The nanobody covered a mostly helical surface of the HTH LysR-type domain of a protein from Gammaproteobacteria, including a loop that presents a phenylalanine to the binder's framework and CDR3.

Target sequence: MKLQQLRYIWEVNRHNLNVSATAQSLFTSQPGISKQIRLLEDELGVEIFARSGKHLTRVTPAGQSIIDLAGQVLRLTDNIKQVAQGA

Starting nanobody (VHH): QVQLVESGGGLVQAGGSLRLSCAVSGRTFSDYNVGWFRQAPGKEREFVAGINSSGDDSYVADSAKGRFTISRDNAKNSVYLQMDSLKPEDTALYYCAALLLRISRYSNDPHREIYWGQGTQVTVSS

Co-folded model of the target and the binder:
Amino acid sequence: MKLQQLRYIWEVNRHNLNVSATAQSLFTSQPGISKQIRLLEDELGVEIFARSGKHLTRVTPAGQSIIDLAGQVLRLTDNIKQVAQGA
Amino acid sequence: QVQLVESGGGLVQAGGSLRLSCAVSGRTFSDYNVGWFRQAPGKEREFVAGINSSGDDSYVADSAKGRFTISRDNAKNSVYLQMDSLKPEDTALYYCAALLLRISRYSNDPHREIYWGQGTQVTVSS
Repeated sequence: MKLQQLRYIWEVNRHNLNVSATAQSLFTSQPGISKQIRLLEDELGVEIFARSGKHLTRVTPAGQSIIDLAGQVLRLTDNIKQVAQGA
Repeated sequence: QVQLVESGGGLVQAGGSLRLSCAVSGRTFSDYNVGWFRQAPGKEREFVAGINSSGDDSYVADSAKGRFTISRDNAKNSVYLQMDSLKPEDTALYYCAALLLRISRYSNDPHREIYWGQGTQVTVSS
């Protein structure tokens, strides 16, 4: 499990499940984001997002809990970096 | 403040190679995603390649796929764009840009900062 994958699910949710818009905001591609989200879902054994074809349609019940936890992890890791910058 | 300085541009014949460098000064280079963009005269700036802060995920735009490689060296605070098999249509002013994303410790609101370099010219002759 990578911090990048947690960042991607967090950002996709914040961009209303628009993976293309998310990719633009992160200096990366939609296929790259989609691949990393699938790898995370495969590792966790659950879908975070429901799909219709290639489009994300909603956050699953498990996905909502996972995204909330991802936000807390990202906040803590950003905080760690801020402490190091202040040193 | 964060400053970005591109180098390595120049004139090259079609089929040739160049390596662009982006030196990033300032606080913490390791916090930034870095992208390369290019702008030809009369065209909009376009994304060329990007690399995440840890360097383990990268992307190259379809127009450059298989020809360009992005990499980073956090010890040297630098990002590189290796450009092979250059074509006349690759002629442009190439910019690097650094992106910082943070989630507020106090709320879930993201904070987004983007810093741009001055650019380095790449000219590919036929």

All structures here were modelled, and the effects on binding were computed from those models rather than measured. Each variant was compared with the baseline, the best design up to that point. Numbering is sequential along each chain and follows no antibody scheme.

## Variant 1: N33L

Applied to the starting binder, N33L was predicted to be neutral for binding. Asn33 in CDR1 only grazed the target's Leu26 and Phe27, and leucine did the same. Although better matched chemically to these nonpolar neighbours, it gained no real packing, and asparagine stayed.

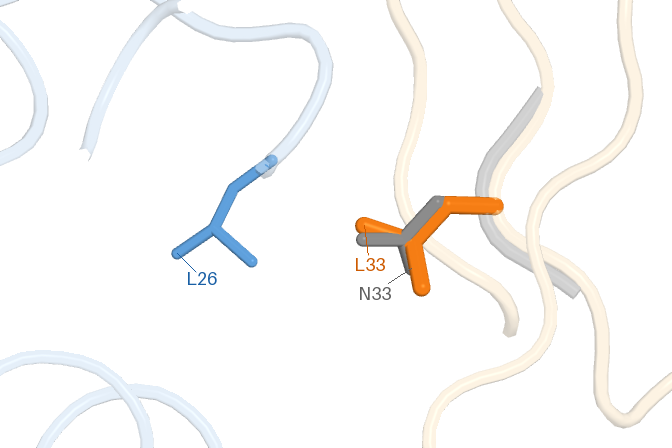
N33L beside target Leu26, with the old side chain in gray, the new one in orange and the target in blue. These views use one predicted model apiece and draw its polar contacts as dashes; only those that persist from model to model count as bonds in the text.

## Variant 2: D57Y/L99Y/P110I

D57Y/L99Y/P110I likely made a far looser binder than the baseline, according to the prediction. The binder's Asp57 had hydrogen-bonded to target Gln4 and Tyr8, its Leu99 had rested on target Leu26 and Phe27, and its Pro110 on target Arg14. The variant could not be placed reliably. Three larger side chains may have crowded the interface, but none could be singled out.

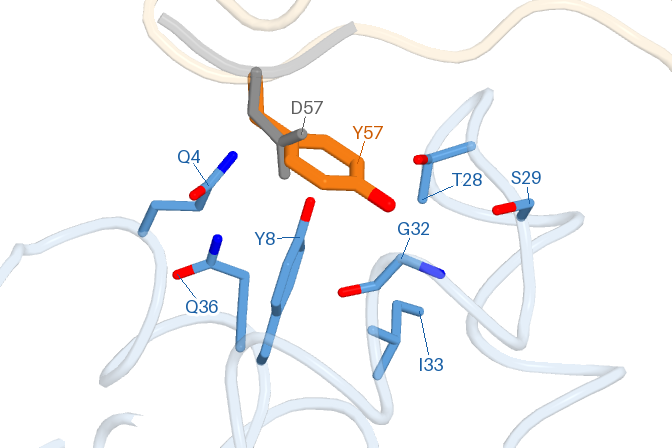
D57Y, laid onto the earlier design's pose, near target Gln4, Tyr8, Thr28 and Ser29.

## Variant 3: Y59F

Y59F left the binder's predicted hold tighter and became the baseline. Without its hydroxyl, the CDR2 ring still lay against target Thr28 and Ser29. Nearby, binder Ile51 gained a main-chain hydrogen bond with target Phe27 and binder Asp57 bonded to Ser29, while binder Arg112 lost its packing against target Ser25. The benefit may have come from CDR2 settling better along the target loop.

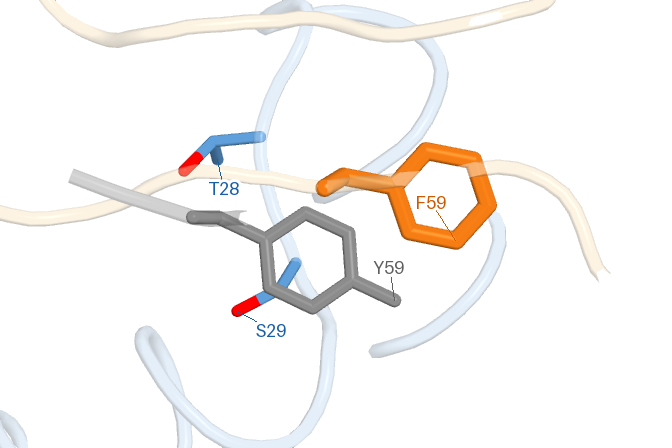
Y59F with target Thr28 and Ser29.

## Variant 4: Y32L/D57N

With Y32L/D57N in place, the baseline was outperformed in predicted binding, and both replacements were kept. Binder Asp57 had by now been bonding to target Thr28 and Ser29. Asn57 bonded to target Tyr8 and Ser29, including the latter's backbone, and packed against Thr28 and Gly32. An amide both donates and accepts hydrogen bonds, which plausibly suited this site. Binder position 32 made no lasting contact either way, though an indirect contribution remained possible.

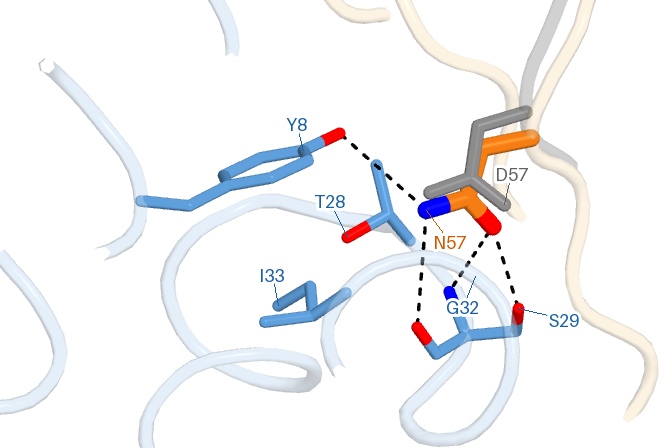
D57N among target Tyr8, Thr28, Ser29 and Gly32.

## Variant 5: R105P

With R105P, the computed hold was essentially unchanged. Arg105 in CDR3 had brushed target Asn79 and Gln82. Proline sat more fully on Asn79, but binder Arg102 lost its hydrogen bond to target Gln85. Gain and loss may have cancelled, and the baseline stood.

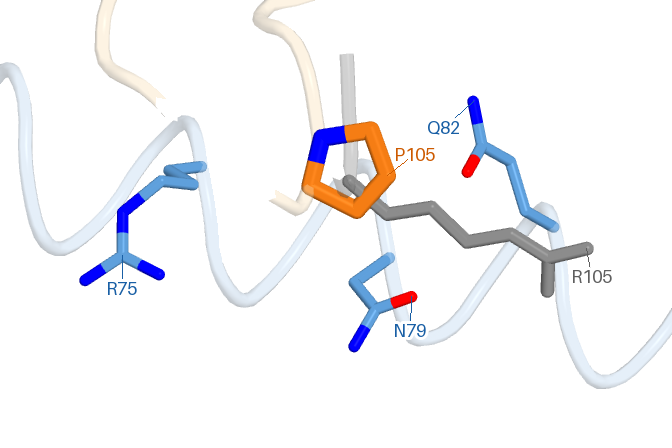
R105P beside target Arg75, Asn79 and Gln82.

## Variant 6: I103L/N108G

According to the prediction, I103L/N108G bound better than the baseline, which it replaced. Leu103 in CDR3 kept isoleucine's packing against target Trp10, Leu74 and Arg75 and its main-chain bond to Asp78, and also reached Gly71. Binder Gly108 gave up asparagine's hydrogen bond to Arg75. Leucine, branching farther from the backbone, perhaps fitted better between the helices, although neither replacement was tested alone.

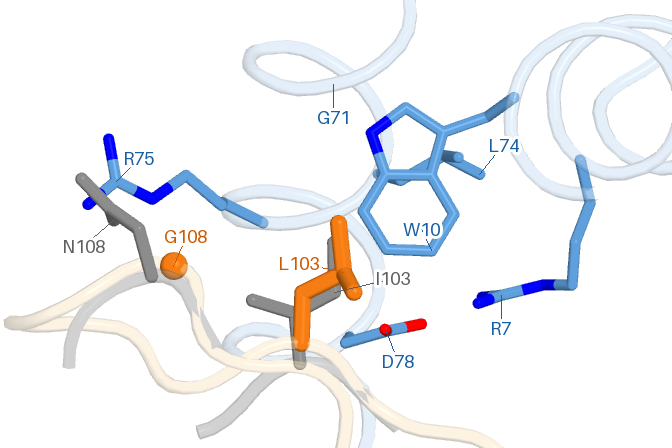
I103L/N108G with target Trp10, Gly71, Leu74, Arg75 and Asp78.

## Variant 7: N57R/F59Y

In this binder, N57R/F59Y was predicted to be highly detrimental to binding. No dependable arrangement of the complex emerged. Arginine was probably too long for the niche where binder Asn57 had bonded to target Tyr8 and Ser29, and F59Y also undid an earlier gain.

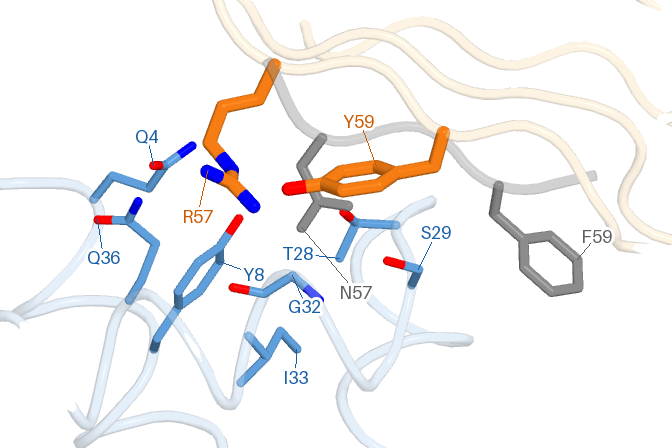
N57R/F59Y near target Tyr8, Thr28, Ser29 and Gly32.

## Variant 8: L101Y/S107Q

L101Y/S107Q was expected to make a much looser binder than the baseline. Binder Leu101 had packed against target Arg7 and Leu26; tyrosine kept Arg7 but exchanged Leu26 for packing and a hydrogen bond with Glu11. Binder Gln107 gained a backbone bond to target Arg75, while binder Asp56 lost its bond to target Gln4. The new polar contacts apparently did not repay those losses.

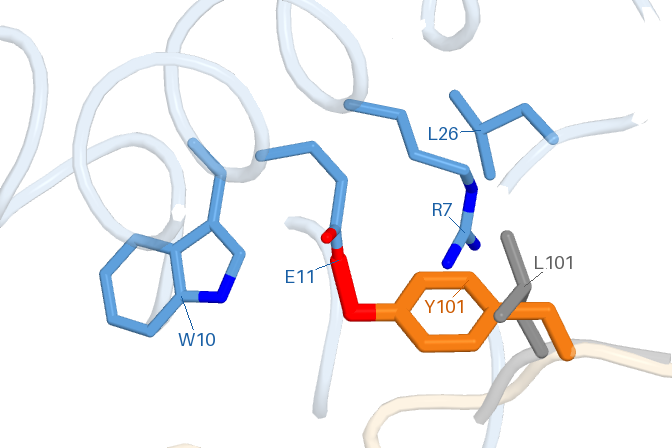
L101Y among target Arg7, Trp10, Glu11 and Leu26.

## Variant 9: N57Q/S104E

N57Q/S104E left the modelled hold looser than the baseline's. Binder Gln57 still bonded to target Tyr8 but no longer to Ser29, and hydrogen bonds from binder Ile51, Asp56 and Arg102 also disappeared. Position 104 only skimmed target Arg75 before and after, so glutamine's extra methylene was the likelier cause.

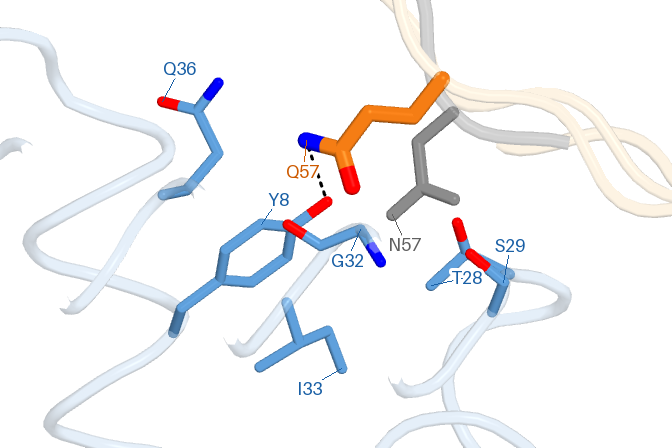
N57Q with target Tyr8, Thr28, Ser29 and Gly32.

## Variant 10: R105P

When R105P was tried on the newer baseline, the two designs were about matched in predicted binding. Both residues packed against target Asn79, and proline added a backbone hydrogen bond to target Arg75. Binder Arg102 again lost its bond to target Gln85, possibly offsetting this, and the replacement was not adopted.

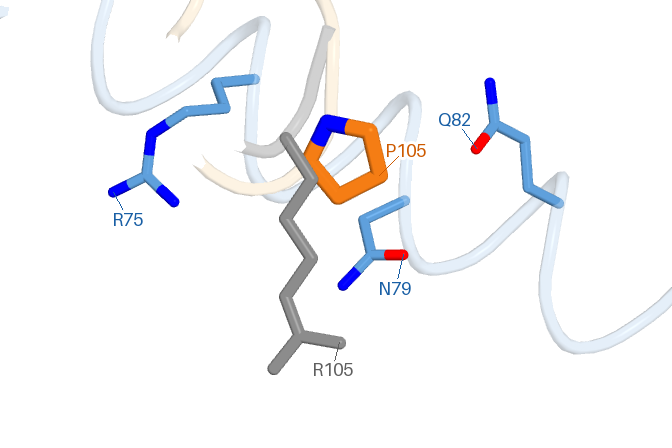
R105P with target Arg75, Asn79 and Gln82.

## Variant 11: P110T/R112T

With P110T/R112T, the predicted hold loosened sharply. Binder Pro110 had lain on target Trp10 and Arg14, and threonine hydrogen-bonded to both and to Glu11. However, binder Thr112 lost arginine's grip on target Ser25, and binder Asp31 and Ile114 came away from target Lys81 and Phe27, respectively. Proline's rigidity, arginine's reach or both seemed worth more than the added bonds.

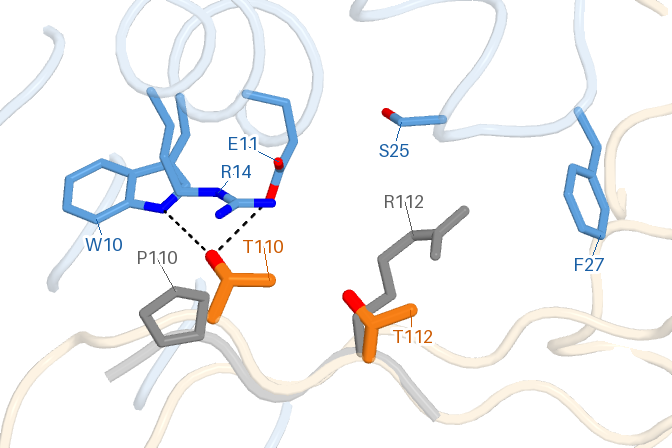
P110T/R112T near target Trp10, Glu11, Arg14 and Ser25.

## Variant 12: A97M/L99I

The A97M/L99I variant was computed to bind far worse than the baseline, and its position on the target was uncertain. Binder Ala97 and Leu99 had both packed against target Phe27, with Leu99 also covering Leu26. A longer methionine or a β-branched isoleucine could have spoiled that close fit, despite both being hydrophobic.

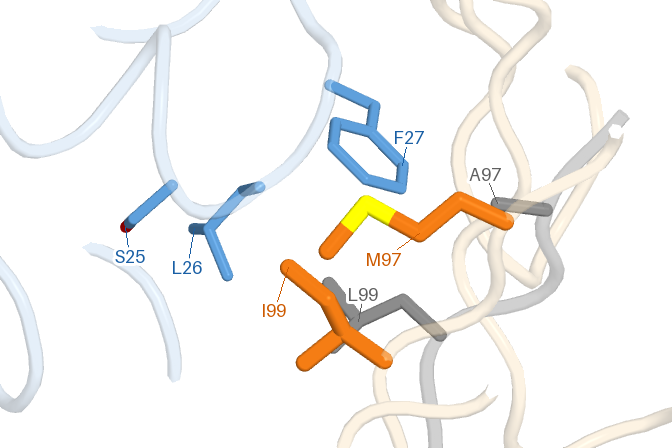
A97M/L99I beside target Ser25, Leu26 and Phe27.

## Variant 13: N52F/R105P/E113D

Applied to the baseline, N52F/R105P/E113D was predicted to benefit binding, and all three were carried forward. Asn52 in CDR2 had hardly reached the target, whereas phenylalanine packed against its Gln4, Tyr8, Leu26 and Thr28. Binder Pro105 again bonded to target Arg75, and position 113 had no steady partner. The binder's Arg27 gained a bond to target Gln82 and its Asn33 met target Phe27, while its Arg102 lost the Gln85 bond and its Ile114 left Phe27. Since R105P alone had been neutral, the new ring was the most plausible source of the gain, though it was not isolated here.

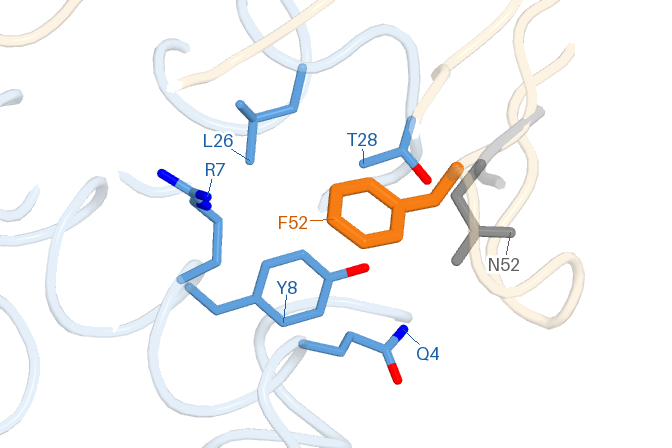
N52F among target Gln4, Tyr8, Leu26 and Thr28.

## Variant 14: I51F/N57Q/S104E

I51F/N57Q/S104E likely made a far looser binder, as modelled against the baseline, and gave no trustworthy complex. Binder Ile51 had paired its backbone with target Phe27, and binder Asn57 had bonded to target Tyr8, Thr28 and Ser29. N57Q/S104E had already been unfavorable, and a bulky ring at 51 may have disturbed CDR2 further.

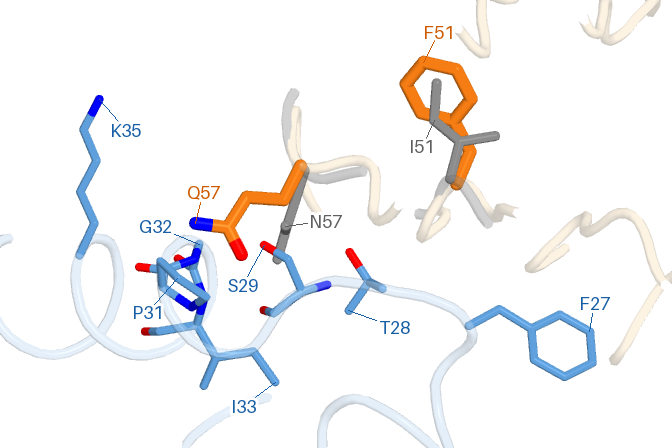
I51F/N57Q, laid onto the earlier design's pose, near target Phe27, Thr28, Ser29 and Gly32.

## Variant 15: P105T

P105T left the predicted hold much looser than the baseline's. Threonine kept the packing against target Asn79 and added a hydrogen bond to it, but the backbone bond to target Arg75 went, as did that between binder Arg27 and target Gln82. Threonine may have shifted CDR3. Because arginine had earlier matched proline without the Arg75 bond, the contacts did not fully explain so large a drop.

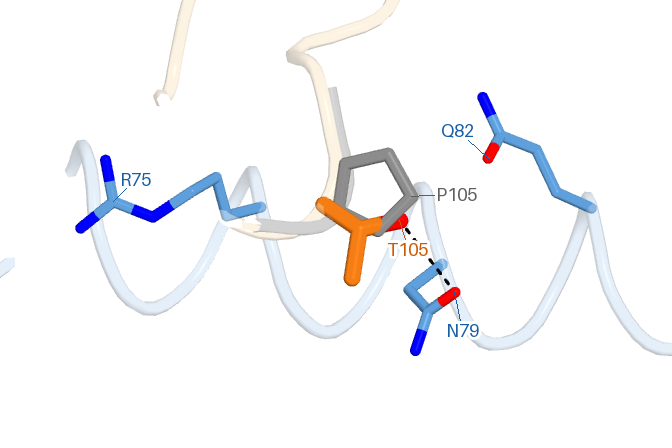
P105T beside target Arg75, Asn79 and Gln82.

## Variant 16: I51L

Once I51L was made, the baseline was outperformed as a predicted binder, and leucine was kept. Both residues made the same backbone-to-backbone hydrogen bond with target Phe27, so the contacts offered no explanation for the gain.

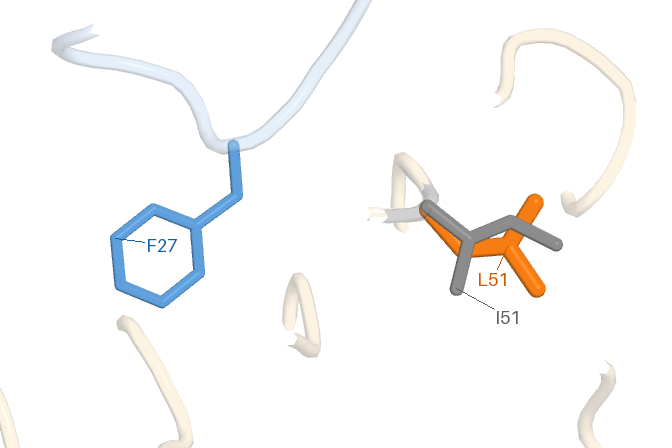
I51L next to target Phe27.

## Variant 17: F52L

With F52L, the computed hold loosened greatly, and the binder had no well-defined placement. Its Phe52 had spanned target Gln4, Tyr8, Leu26 and Thr28, a patch that probably suited a broad, flat ring. Size alone was not the explanation, since earlier designs had docked with a small asparagine here.

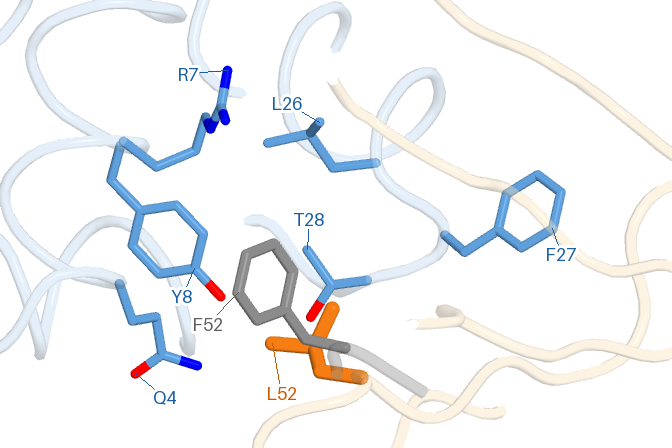
F52L among target Gln4, Tyr8, Leu26 and Thr28.

## Variant 18: L99E/G108T

According to the prediction, L99E/G108T bound far worse than the baseline, with no reliable binding geometry. Glutamate would have put a charge where binder Leu99 met the nonpolar Leu26 and Phe27 of the target, probably at a high cost in desolvation. Binder Gly108 had only grazed target Trp10 and Arg75, but threonine could also have strained that loop.

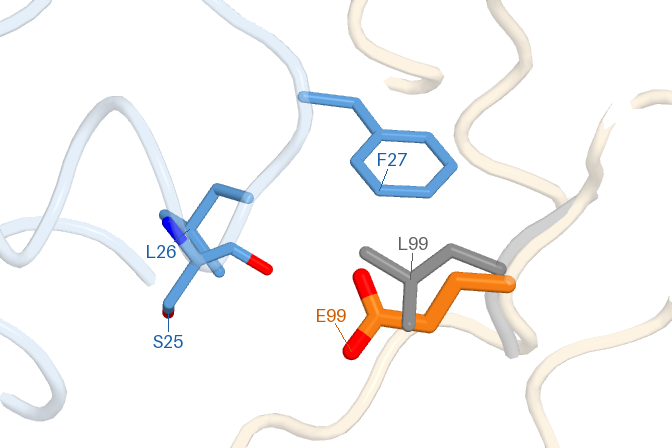
L99E, laid onto the earlier design's pose, near target Ser25, Leu26 and Phe27.

## Variant 19: N57A/P105N

N57A/P105N was predicted to be strongly detrimental to binding, and the modelled complex was too uncertain to interpret. Alanine could not supply the side-chain hydrogen bonds from binder Asn57 to target Tyr8, Thr28 and Ser29, while P105N removed the proline beside target Arg75 and Asn79. Either could have contributed.

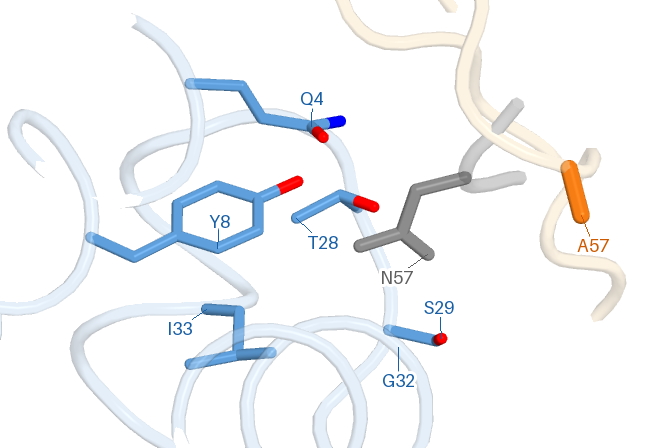
N57A with target Tyr8, Thr28, Ser29 and Gly32.

## The resulting design

The best design was variant 16, carrying Y32L/I51L/N52F/D57N/Y59F/I103L/R105P/N108G/E113D. It was predicted to bind far better than the starting nanobody, with a confidently modelled interface.

Final sequence: QVQLVESGGGLVQAGGSLRLSCAVSGRTFSDLNVGWFRQAPGKEREFVAGLFSSGDNSFVADSAKGRFTISRDNAKNSVYLQMDSLKPEDTALYYCAALLLRLSPYSGDPHRDIYWGQGTQVTVSS

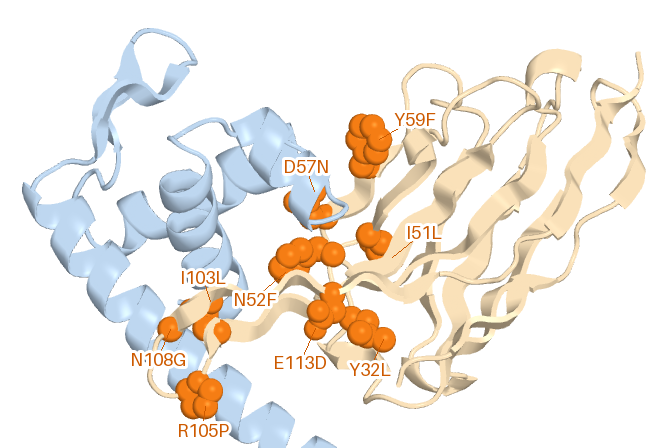
The whole final complex, with the target pale blue, the binder pale orange and side chains that differ from the start as orange spheres.

The predictions favored a close, nonpolar enclosure of target Phe27 by binder Phe37, Phe47, Ala97 and Leu99. Along the same target loop, they favored leucine at binder position 51, an aromatic ring at 52, asparagine's short amide at 57 and phenylalanine over tyrosine at 59. Against the helices, the preferred CDR3 had leucines at 101 and 103, prolines at 105 and 110, and a long Arg112 reaching target Ser25, although arginine had served equally at 105 in earlier baselines.

The predictions disfavored leucine at binder position 52 and threonine at 105. On the less direct evidence of combined replacements, they also argued against bulk or charge beside target Phe27, longer or shorter side chains at 57, and trading established packing for extra hydrogen bonds.